Designing an antibody Fv against a phage tail assembly protein

A binder at this site has to cope with mixed chemistry: lysine and arginine side chains lie among acidic, neutral polar and hydrophobic residues, spread over helices, strands and loops. Covering a polar group strips it of water, a cost the binder has to repay with suitable contacts. The target is a phage tail assembly protein from Gammaproteobacteria.

Target sequence: MSKENVVTLEKPIKRGEQEITEVTLIKPTAGTLRGVGLAAVASSEVDALIKVLPRMTAPNLTEQEIATLELPDFVALAGKVVGFLSPSSVQ

Starting Fv: VH: QVQLQQWGAGLLKPSETLSLTCAVYGGSFSGYYWSWIRQPPGKGLEWIGEIDHDGDTFYNPSLKSRVTMSVDTSKNQFSLKVSSVTAADTAVYFCARNINYGPNIDVWGKGTTVTVSS VL: QSVLTQPPSASGTPGQRVSISCSGSSSNIGLDFVWWYQQLPGTAPKLLIFDNNQRPSGVPDRFSGSKSGTSASLAISGLRSEDEADYYCAARDYSNESSVFGTGTKVTVL

A model of the two together, with the target as the first chain:
């Protein structure tokens, strides 16, 4: 919705004839994290993020697409995920 | 080419447990979501739920209390159980391969007709 | 609400264009992609359109999809008798972590 939850990929993801250049992060609920430890997500464990990101990205990215991201793009997405876990007195 | 073969008992009495199994041939089991969808006679499609390759489940909220799904990765199989069936559970049940978290289903089973007697 | 609403039927003569609407909400179509399925009589559904407007291999280009806001549309141009089938939209609903199918539209070729 707002641009604060959008990541522009440095290297677009290819899907057939289309490219994904922007990914919107969808605010997760506890159900989004099913099967993944909250501490593992909070500490940015790579395997945890590969499992969670497909469930909270629009468009829905696959595990293989996440696993093959260049590191700057992966870190950008991870930062958004971790940001959702932080309590904020402002927002 | 990936093919899905499904089986299970097609005639049940009220209060019994529906149990269906789907086997995956010609492709990888990991990296996908494995779905069950049903279609009552003359009606539309209803998503029952799905299970990922690690065994994590997502269920239709209206069915969640009665539905259990499982995987057997050594056999490339996934299963559906629906407890306490009634006539409302009469339907054709399809297993399916879902590529994405969203319903991007590229392979469907042929369907199993399940009838719950009165 | 976890229901995608479609008209129950649509019809046209051979060669015409038929459009099928799919109405959702901000928690599903408003957030993510729409998929479309064709179900010929007595068969399992098959994927017709993915990611709003993309065609799988083997699907003719007379089938097209679009999405705007919380609604989507499937169009069939150059309608043929073999297009007589049931059509379903589908989406992920993020309010309850479930997938949802549309109510279905029967297309009749007159």
């Amino acid at each position: 919705m707002s641009k604060e939850n959008v990541v522009t990929l440095e290297k677009p993801i290819k899907r057939g004839e289309q490219e994904i250049t922007e990914v919107t992060l969808i605010k997760p609920t506890a159900g989004t994290l099913r099967g993944v430890g909250l501490a593992a997500v909070a500490s940015s464990e790579v395997d945890a993020l590969i499992k969670v990101l497909p469930r909270m990205t629009a468009p829905n990215l696959t595990e293989q697409e996440i696993a093959t991201l260049e590191l700057p793009d992966f870190v950008a997405l991870a930062g958004k995920v971790v940001g959702f876990l932080s309590p904020s007195s402002v927002q | 080419q990936v093919q899905l073969q499904q089986w299970g008992a097609g005639l049940l009495k009220p209060s019994e447990t529906l149990s269906l199994t789907c086997a995956v041939y010609g492709g990888s089991f990991s990296g996908y979501y494995w779905s069950w969808i049903r279609q009552p006679p003359g009606k539309g499609l209803e998503w029952i739920g799905e299970i990922d390759h690690d065994g994590d489940t997502f269920y239709n909220p209206s069915l969640k209390s009665r539905v259990t799904m499982s995987v057997d990765t050594s056999k490339n199989q996934f299963s559906l159980k629906v407890s306490s069936v009634t006539a409302a559970d009469t339907a054709v049940y399809f297993c399916a391969r879902n590529i994405n978290y969203g319903p991007n289903i590229d392979v469907w089973g042929k369907g199993t007709t399940v009838t719950v007697s009165s | 609400q976890s229901v995608l609403t479609q008209p129950p039927s649509a019809s046209g003569t051979p060669g015409q264009r038929v459009s099928i609407s799919c109405s959702g909400s901000s928690s599903n179509i408003g957030l993510d992609f729409v998929w479309w399925y064709q179900q010929l009589p007595g068969t399992a559904p098959k994927l017709l359109i993915f990611d709003n407007n993309q065609r799988p291999s083997g699907v003719p280009d007379r089938f097209s999809g679009s999405k705007s806001g919380t609604s989507a549309s499937l169009a069939i141009s150059g309608l043929r008798s073999e297009d007589e089938a049931d059509y379903y939209c589908a989406a992920r609903d993020y309010s309850n972590e479930s997938s949802v199918f549309g109510t279905g539209t029967k297309v009749t070729v007159l």

Antibody residues are marked HC (heavy chain) or LC (light chain) and numbered sequentially along each chain; unmarked residues belong to the target. All structures and binding outcomes here are computed predictions, and none has been checked by experiment. Each trial modifies the best design so far, called the template, and is compared with it.

1. LC leucine 31 to lysine is paired with LC aspartate 51 to tyrosine. The leucine, in CDR-L1, only grazes Ala58, while the aspartate, in CDR-L2, forms a salt bridge with Arg15. Predicted binding is greatly reduced, and no reliable bound structure emerges. Losing the charge pair is a plausible cause, although the new lysine may contribute. The starting design remains the template.

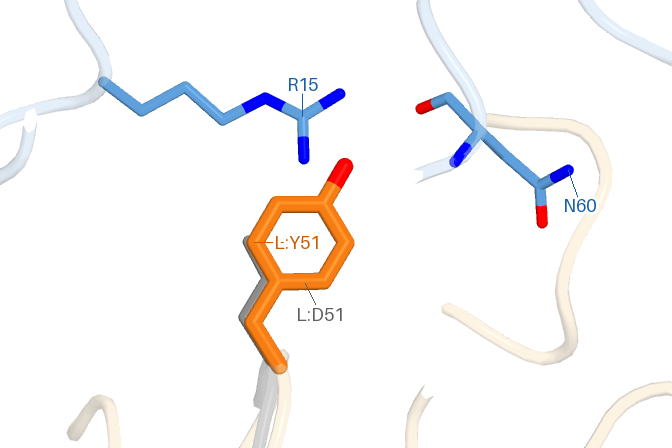
LC aspartate 51 to tyrosine, overlaid on the template's pose near Arg15 and Asn60, with the old side chain gray, the new one orange and target residues blue. These views use one predicted model apiece and draw its polar contacts as dashes; some don't hold up in repeat predictions, and the text doesn't count them.

2. This trial combines HC aspartate 54 to asparagine with HC glycine 102 to leucine. The CDR-H2 aspartate pairs with Lys51, and the CDR-H3 glycine hydrogen-bonds to Asn60 through its backbone. The variant comes out far behind in the prediction and cannot be placed with confidence. Asparagine lacks the charge, and leucine may crowd a close backbone approach; either could be responsible.

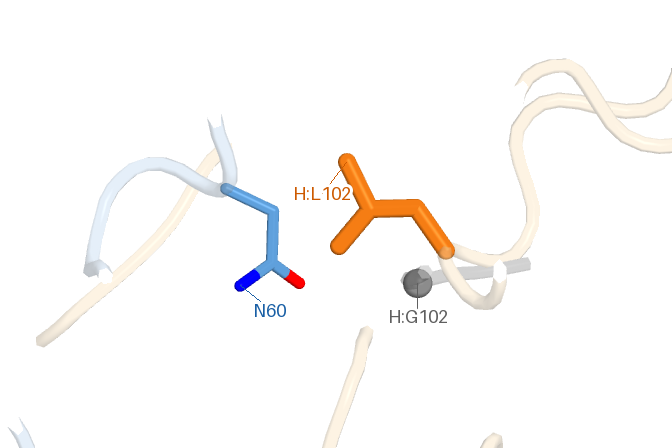
HC glycine 102 to leucine, beside Asn60.

3. The single change is LC tyrosine 94 to aspartate, in CDR-L3, where the tyrosine rests against Ile26 and hydrogen-bonds to Asn60. The result is a large predicted loss, with no dependable binding geometry. A short carboxylate probably cannot cover the isoleucine or match the tyrosine's reach, and it is costly to bury.

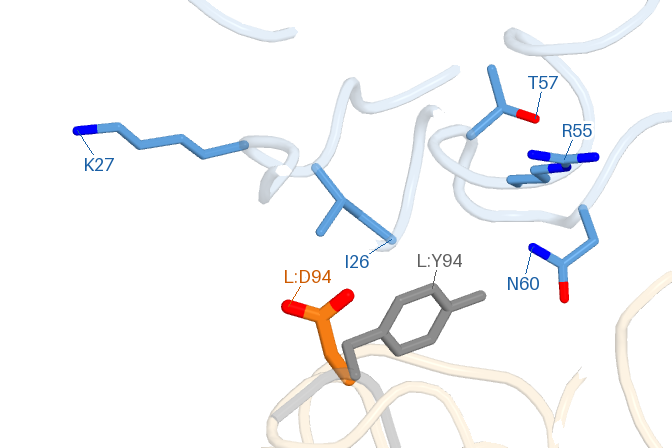
LC tyrosine 94 to aspartate, overlaid on the template's pose, with Ile26, Lys27, Arg55, Thr57 and Asn60.

4. CDR-H2 receives HC aspartate 52 to serine and HC threonine 57 to lysine. The aspartate forms salt bridges with Lys51 and Arg55, and the threonine's backbone hydrogen-bonds to Arg34. This design is far inferior by the score, and its placement is uncertain. Removing an acid and adding a base both seem ill suited to this positive patch, but their effects cannot be separated.

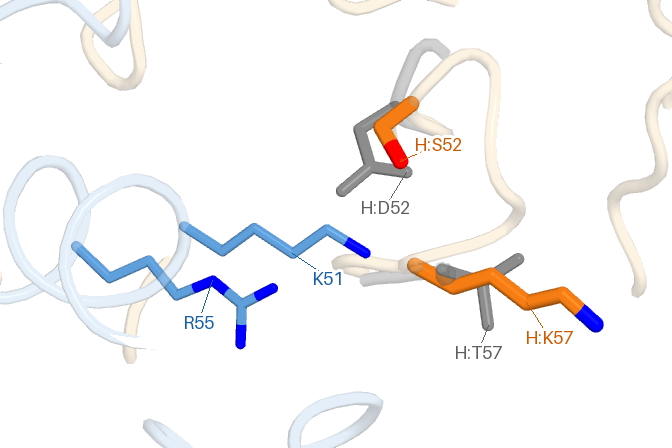
HC aspartate 52 to serine and HC threonine 57 to lysine, with Lys51 and Arg55.

5. HC asparagine 100 to serine comes with LC glutamate 97 to tryptophan. The CDR-H3 asparagine hydrogen-bonds to the backbone of Asn60, and the CDR-L3 glutamate to Thr32. Predicted binding is greatly improved, and both changes enter the template. HC Ser100 sits against Asn60, while LC Trp97 spreads over Ile26, Lys27, Pro28, Thr32 and Met56. HC Phe58 also gains contact with Thr32, and LC Leu31 with Ile26. Burial of nonpolar surface under the broad indole is an attractive explanation, though the serine's share is unknown.

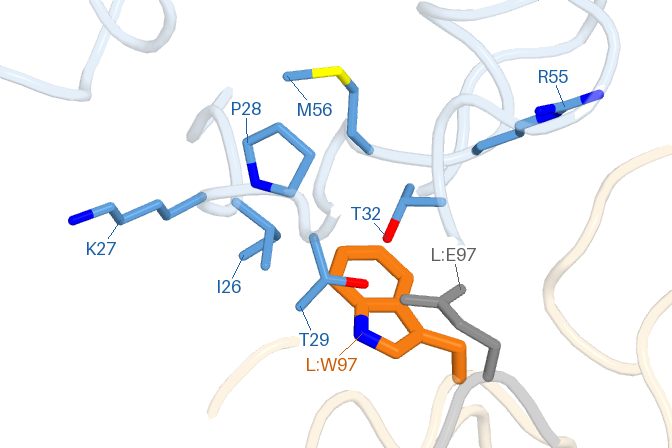
LC glutamate 97 to tryptophan, among Ile26, Lys27, Pro28, Thr29, Thr32, Arg55 and Met56.

6. HC serine 100 to asparagine is combined with LC tryptophan 97 to aspartate. The serine touches Asn60, and the tryptophan covers the patch around Pro28 and Met56. A large predicted loss follows, so the template stands. The asparagine recovers its hydrogen bond to the Asn60 backbone, and LC Asp97 pairs with Arg34. However, the indole's packing disappears, HC Phe58 leaves Thr32, and HC Tyr101 leaves Pro54. The new polar contacts apparently cannot replace that packing, but again both positions change together.

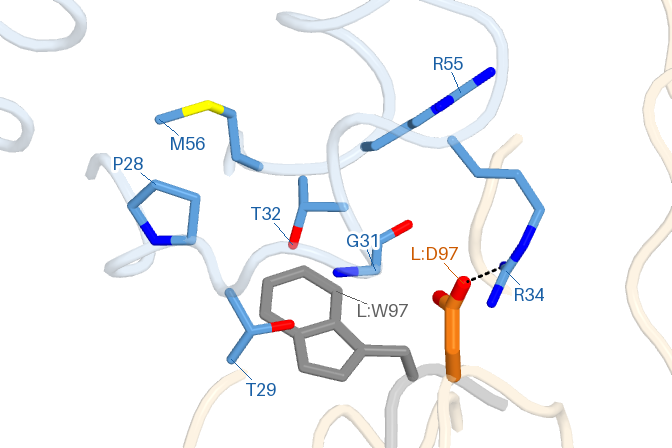
LC tryptophan 97 to aspartate, with Pro28, Thr29, Gly31, Thr32, Arg34, Arg55 and Met56.

7. The changes are HC aspartate 54 to tyrosine and HC phenylalanine 58 to leucine, both in CDR-H2. The aspartate pairs with Lys51, and the phenylalanine lies against Thr32 and Arg55. In the prediction, the variant falls far behind. HC Tyr54 contacts Lys51 and hydrogen-bonds to Glu63, and LC Arg92 gains hydrogen bonds, but HC Leu58 finds no lasting contact. HC Asp52 also loses Lys51, and LC Trp97 loses Thr32. Weaker charge pairing and the missing phenyl ring probably outweigh the additions.

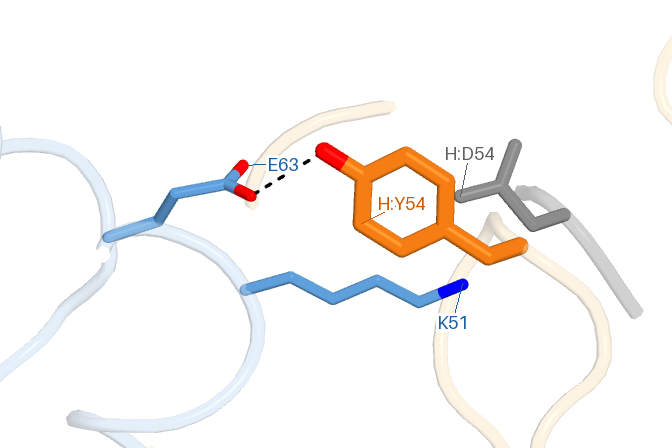
HC aspartate 54 to tyrosine, with Lys51 and Glu63.

8. HC phenylalanine 58 to valine alone replaces the ring that meets Thr32 and Arg55. Predicted binding is sharply reduced, leaving no trustworthy model of the complex. Hydrophobicity alone seems insufficient here: valine is short and branched, without a flat face to lay against an arginine.

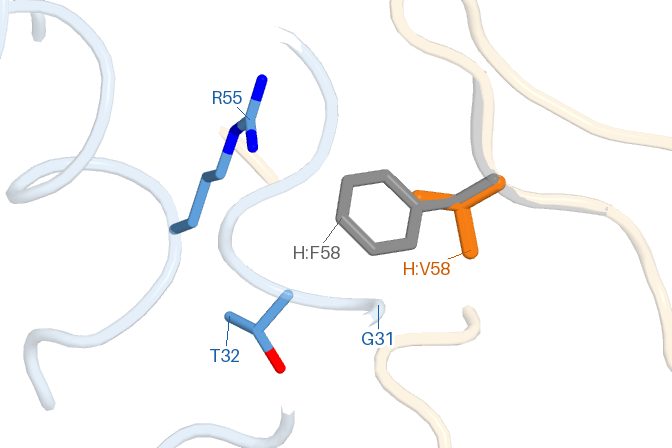
HC phenylalanine 58 to valine, overlaid on the template's pose, with Gly31, Thr32 and Arg55.

9. In CDR-H3, HC isoleucine 99 to leucine accompanies HC serine 100 to aspartate. The isoleucine leans on Thr62 and the serine on Asn60. By the score, the pair is far inferior. HC Asp100 retains Asn60 and adds a salt bridge to Arg15, while HC Leu99 only brushes Thr62. Looser packing or the cost of dehydrating the carboxylate may exceed what the salt bridge returns.

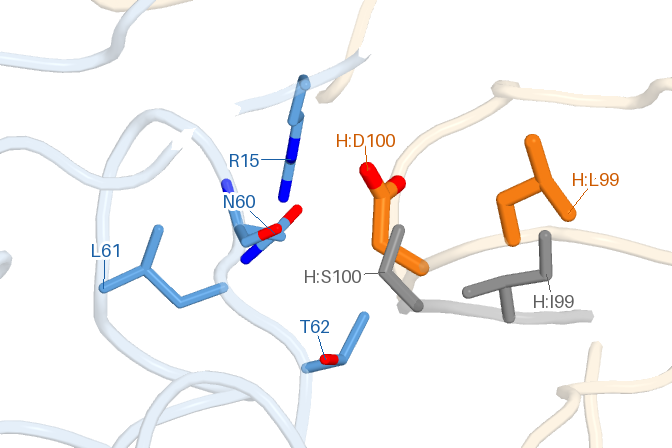
HC isoleucine 99 to leucine and HC serine 100 to aspartate, with Arg15, Asn60, Leu61 and Thr62.

10. HC serine 100 to arginine changes only the small residue beside Asn60. The predicted loss is large. The arginine reaches Arg15, Asn60 and Thr62, and HC Tyr101 gains a hydrogen bond to Arg55. Yet the new positive charge lies close to that of Arg15, and repulsion probably overrides the extra contact.

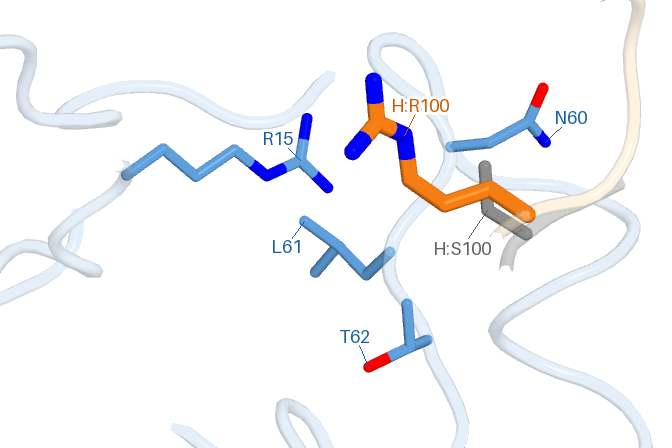
HC serine 100 to arginine, with Arg15, Asn60, Leu61 and Thr62.

11. HC serine 100 to glycine is joined by LC glutamine 54 to asparagine. The serine contacts Asn60, while the CDR-L2 glutamine both touches and hydrogen-bonds to Gln18. The design comes out far behind, with no settled binding mode in the prediction. Glycine may loosen CDR-H3, or the shorter amide may fall short of Gln18.

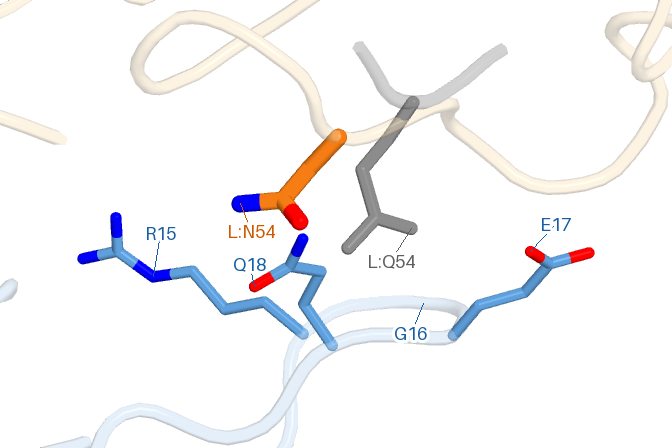
LC glutamine 54 to asparagine, with Arg15, Gly16, Glu17 and Gln18.

12. This trial makes LC glutamine 54 to leucine and LC tyrosine 94 to glutamate. The glutamine hydrogen-bonds to Gln18; the tyrosine covers Ile26 and hydrogen-bonds to Asn60 and the Thr57 backbone. Predicted binding is much reduced, and the complex is too uncertain to interpret. The glutamate echoes the acid of trial 3, although leucine's inability to form side-chain hydrogen bonds could also matter.

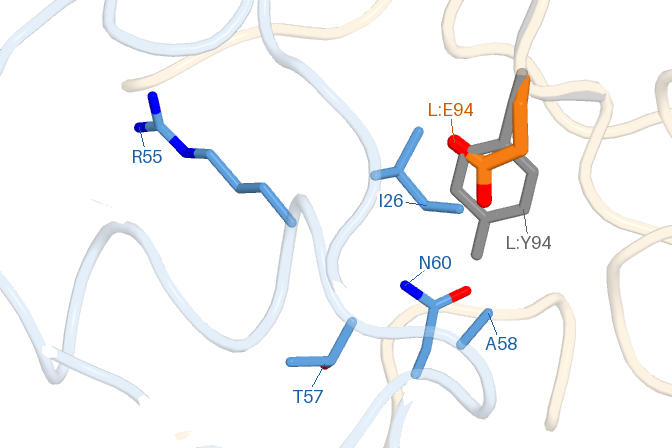
LC tyrosine 94 to glutamate, overlaid on the template's pose, with Ile26, Arg55, Thr57, Ala58 and Asn60.

13. HC phenylalanine 58 to glutamine puts an amide in place of the ring against Thr32 and Arg55. It brings a large predicted loss and no convincing placement. Together with the valine result, and less directly the leucine one, this suggests that the aromatic ring itself matters, perhaps through a cation-pi interaction with Arg55.

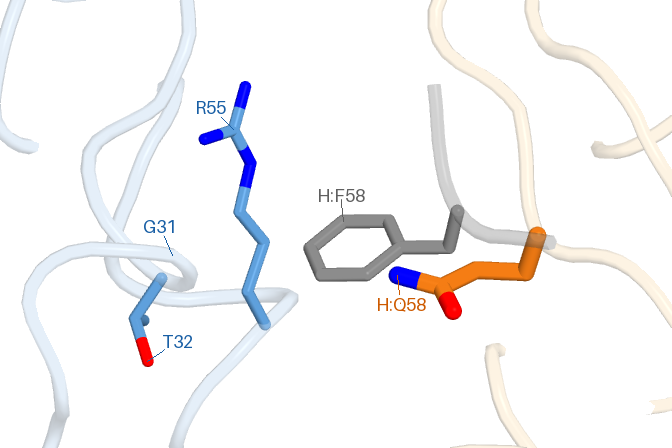
HC phenylalanine 58 to glutamine, with Gly31, Thr32 and Arg55.

14. HC histidine 53 to lysine alters a CDR-H2 residue that has no persistent contact with the target. The variant comes out ahead in the prediction and becomes the template. The lysine makes no lasting contact either, so the contacts do not explain the gain. An indirect effect on the loop carrying HC Asp52 and HC Asp54 is possible, but speculative.

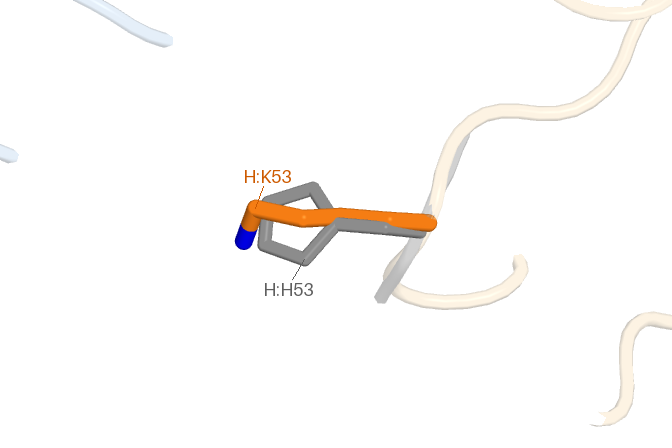
HC histidine 53 to lysine, with no target residue near enough to be drawn.

15. LC aspartate 51 to asparagine is paired with LC tyrosine 94 to phenylalanine. The aspartate pairs with Arg15; the tyrosine touches Ile26 and Ala58 and hydrogen-bonds to Asn60 and the Thr57 backbone. Predicted binding is reduced, and neither change is kept. LC Asn51 trades the salt bridge for a backbone hydrogen bond to Gln18. LC Phe94 keeps the same neighbors without the hydrogen bonds, and HC Gly102 loses its bond to Asn60. The ring seems to preserve packing, with the missing charge, the missing hydroxyl or both accounting for the loss.

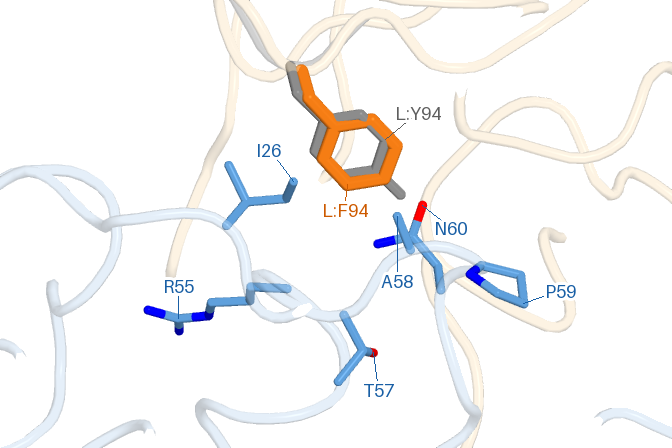
LC tyrosine 94 to phenylalanine, with Ile26, Arg55, Thr57, Ala58, Pro59 and Asn60.

16. HC aspartate 52 to leucine replaces the acid shared by Lys51 and Arg55. The variant is far inferior by the score and has no credible bound arrangement. Unlike trial 4, this isolates the position, and suggests that those basic side chains need a carboxylate here.

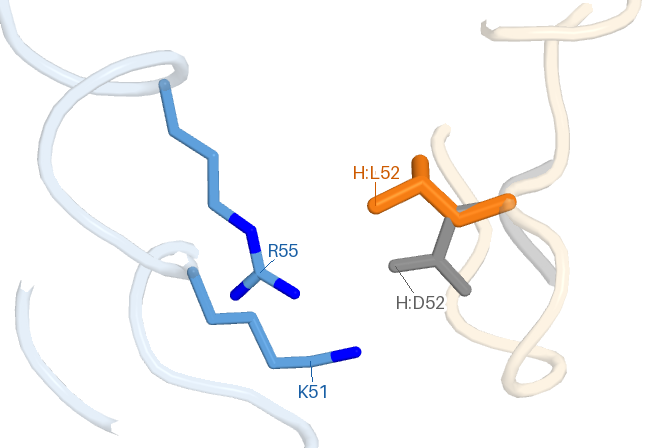
HC aspartate 52 to leucine, overlaid on the template's pose, with Lys51 and Arg55.

The best design overall comes from trial 14. It carries HC histidine 53 to lysine, HC asparagine 100 to serine and LC glutamate 97 to tryptophan. Its predicted binding is greatly improved over the start, and its interface is modelled with confidence.

Final Fv: VH: QVQLQQWGAGLLKPSETLSLTCAVYGGSFSGYYWSWIRQPPGKGLEWIGEIDKDGDTFYNPSLKSRVTMSVDTSKNQFSLKVSSVTAADTAVYFCARNISYGPNIDVWGKGTTVTVSS VL: QSVLTQPPSASGTPGQRVSISCSGSSSNIGLDFVWWYQQLPGTAPKLLIFDNNQRPSGVPDRFSGSKSGTSASLAISGLRSEDEADYYCAARDYSNWSSVFGTGTKVTVL

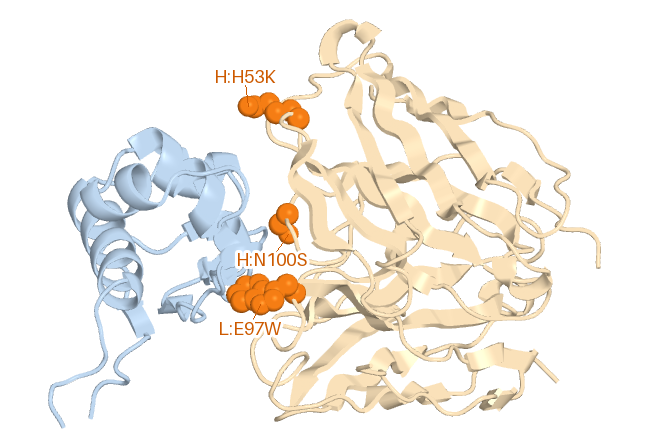
The whole final complex, with the target pale blue, the binder pale orange and side chains that differ from the start as orange spheres.

Against this target, the predictions favor acids facing the basic residues: HC Asp52, HC Asp54 and HC Asp56 at the Lys51 and Arg55 patch, and LC Asp51 at Arg15. They also favor aromatic rings, with HC Phe58 on Thr32 and Arg55, LC Tyr94 between Ile26 and Asn60, and LC Trp97 over Pro28 and Met56. Support is most direct for HC Asp52, HC Phe58 and LC Tyr94, each of which is replaced on its own, whereas LC Trp97 shares its credit with HC Ser100.

Around Asn60, the favored CDR-H3 offers a small, neutral polar residue at HC position 100, the ring of HC Tyr101 and the backbone of HC Gly102. HC Lys53 is preferred for reasons the contacts leave open. The predictions argue against removing the CDR-H2 acids, replacing the interface rings with aliphatic or polar side chains, and placing a positive charge beside Arg15. Designs that add a salt bridge while giving up packing also fare poorly.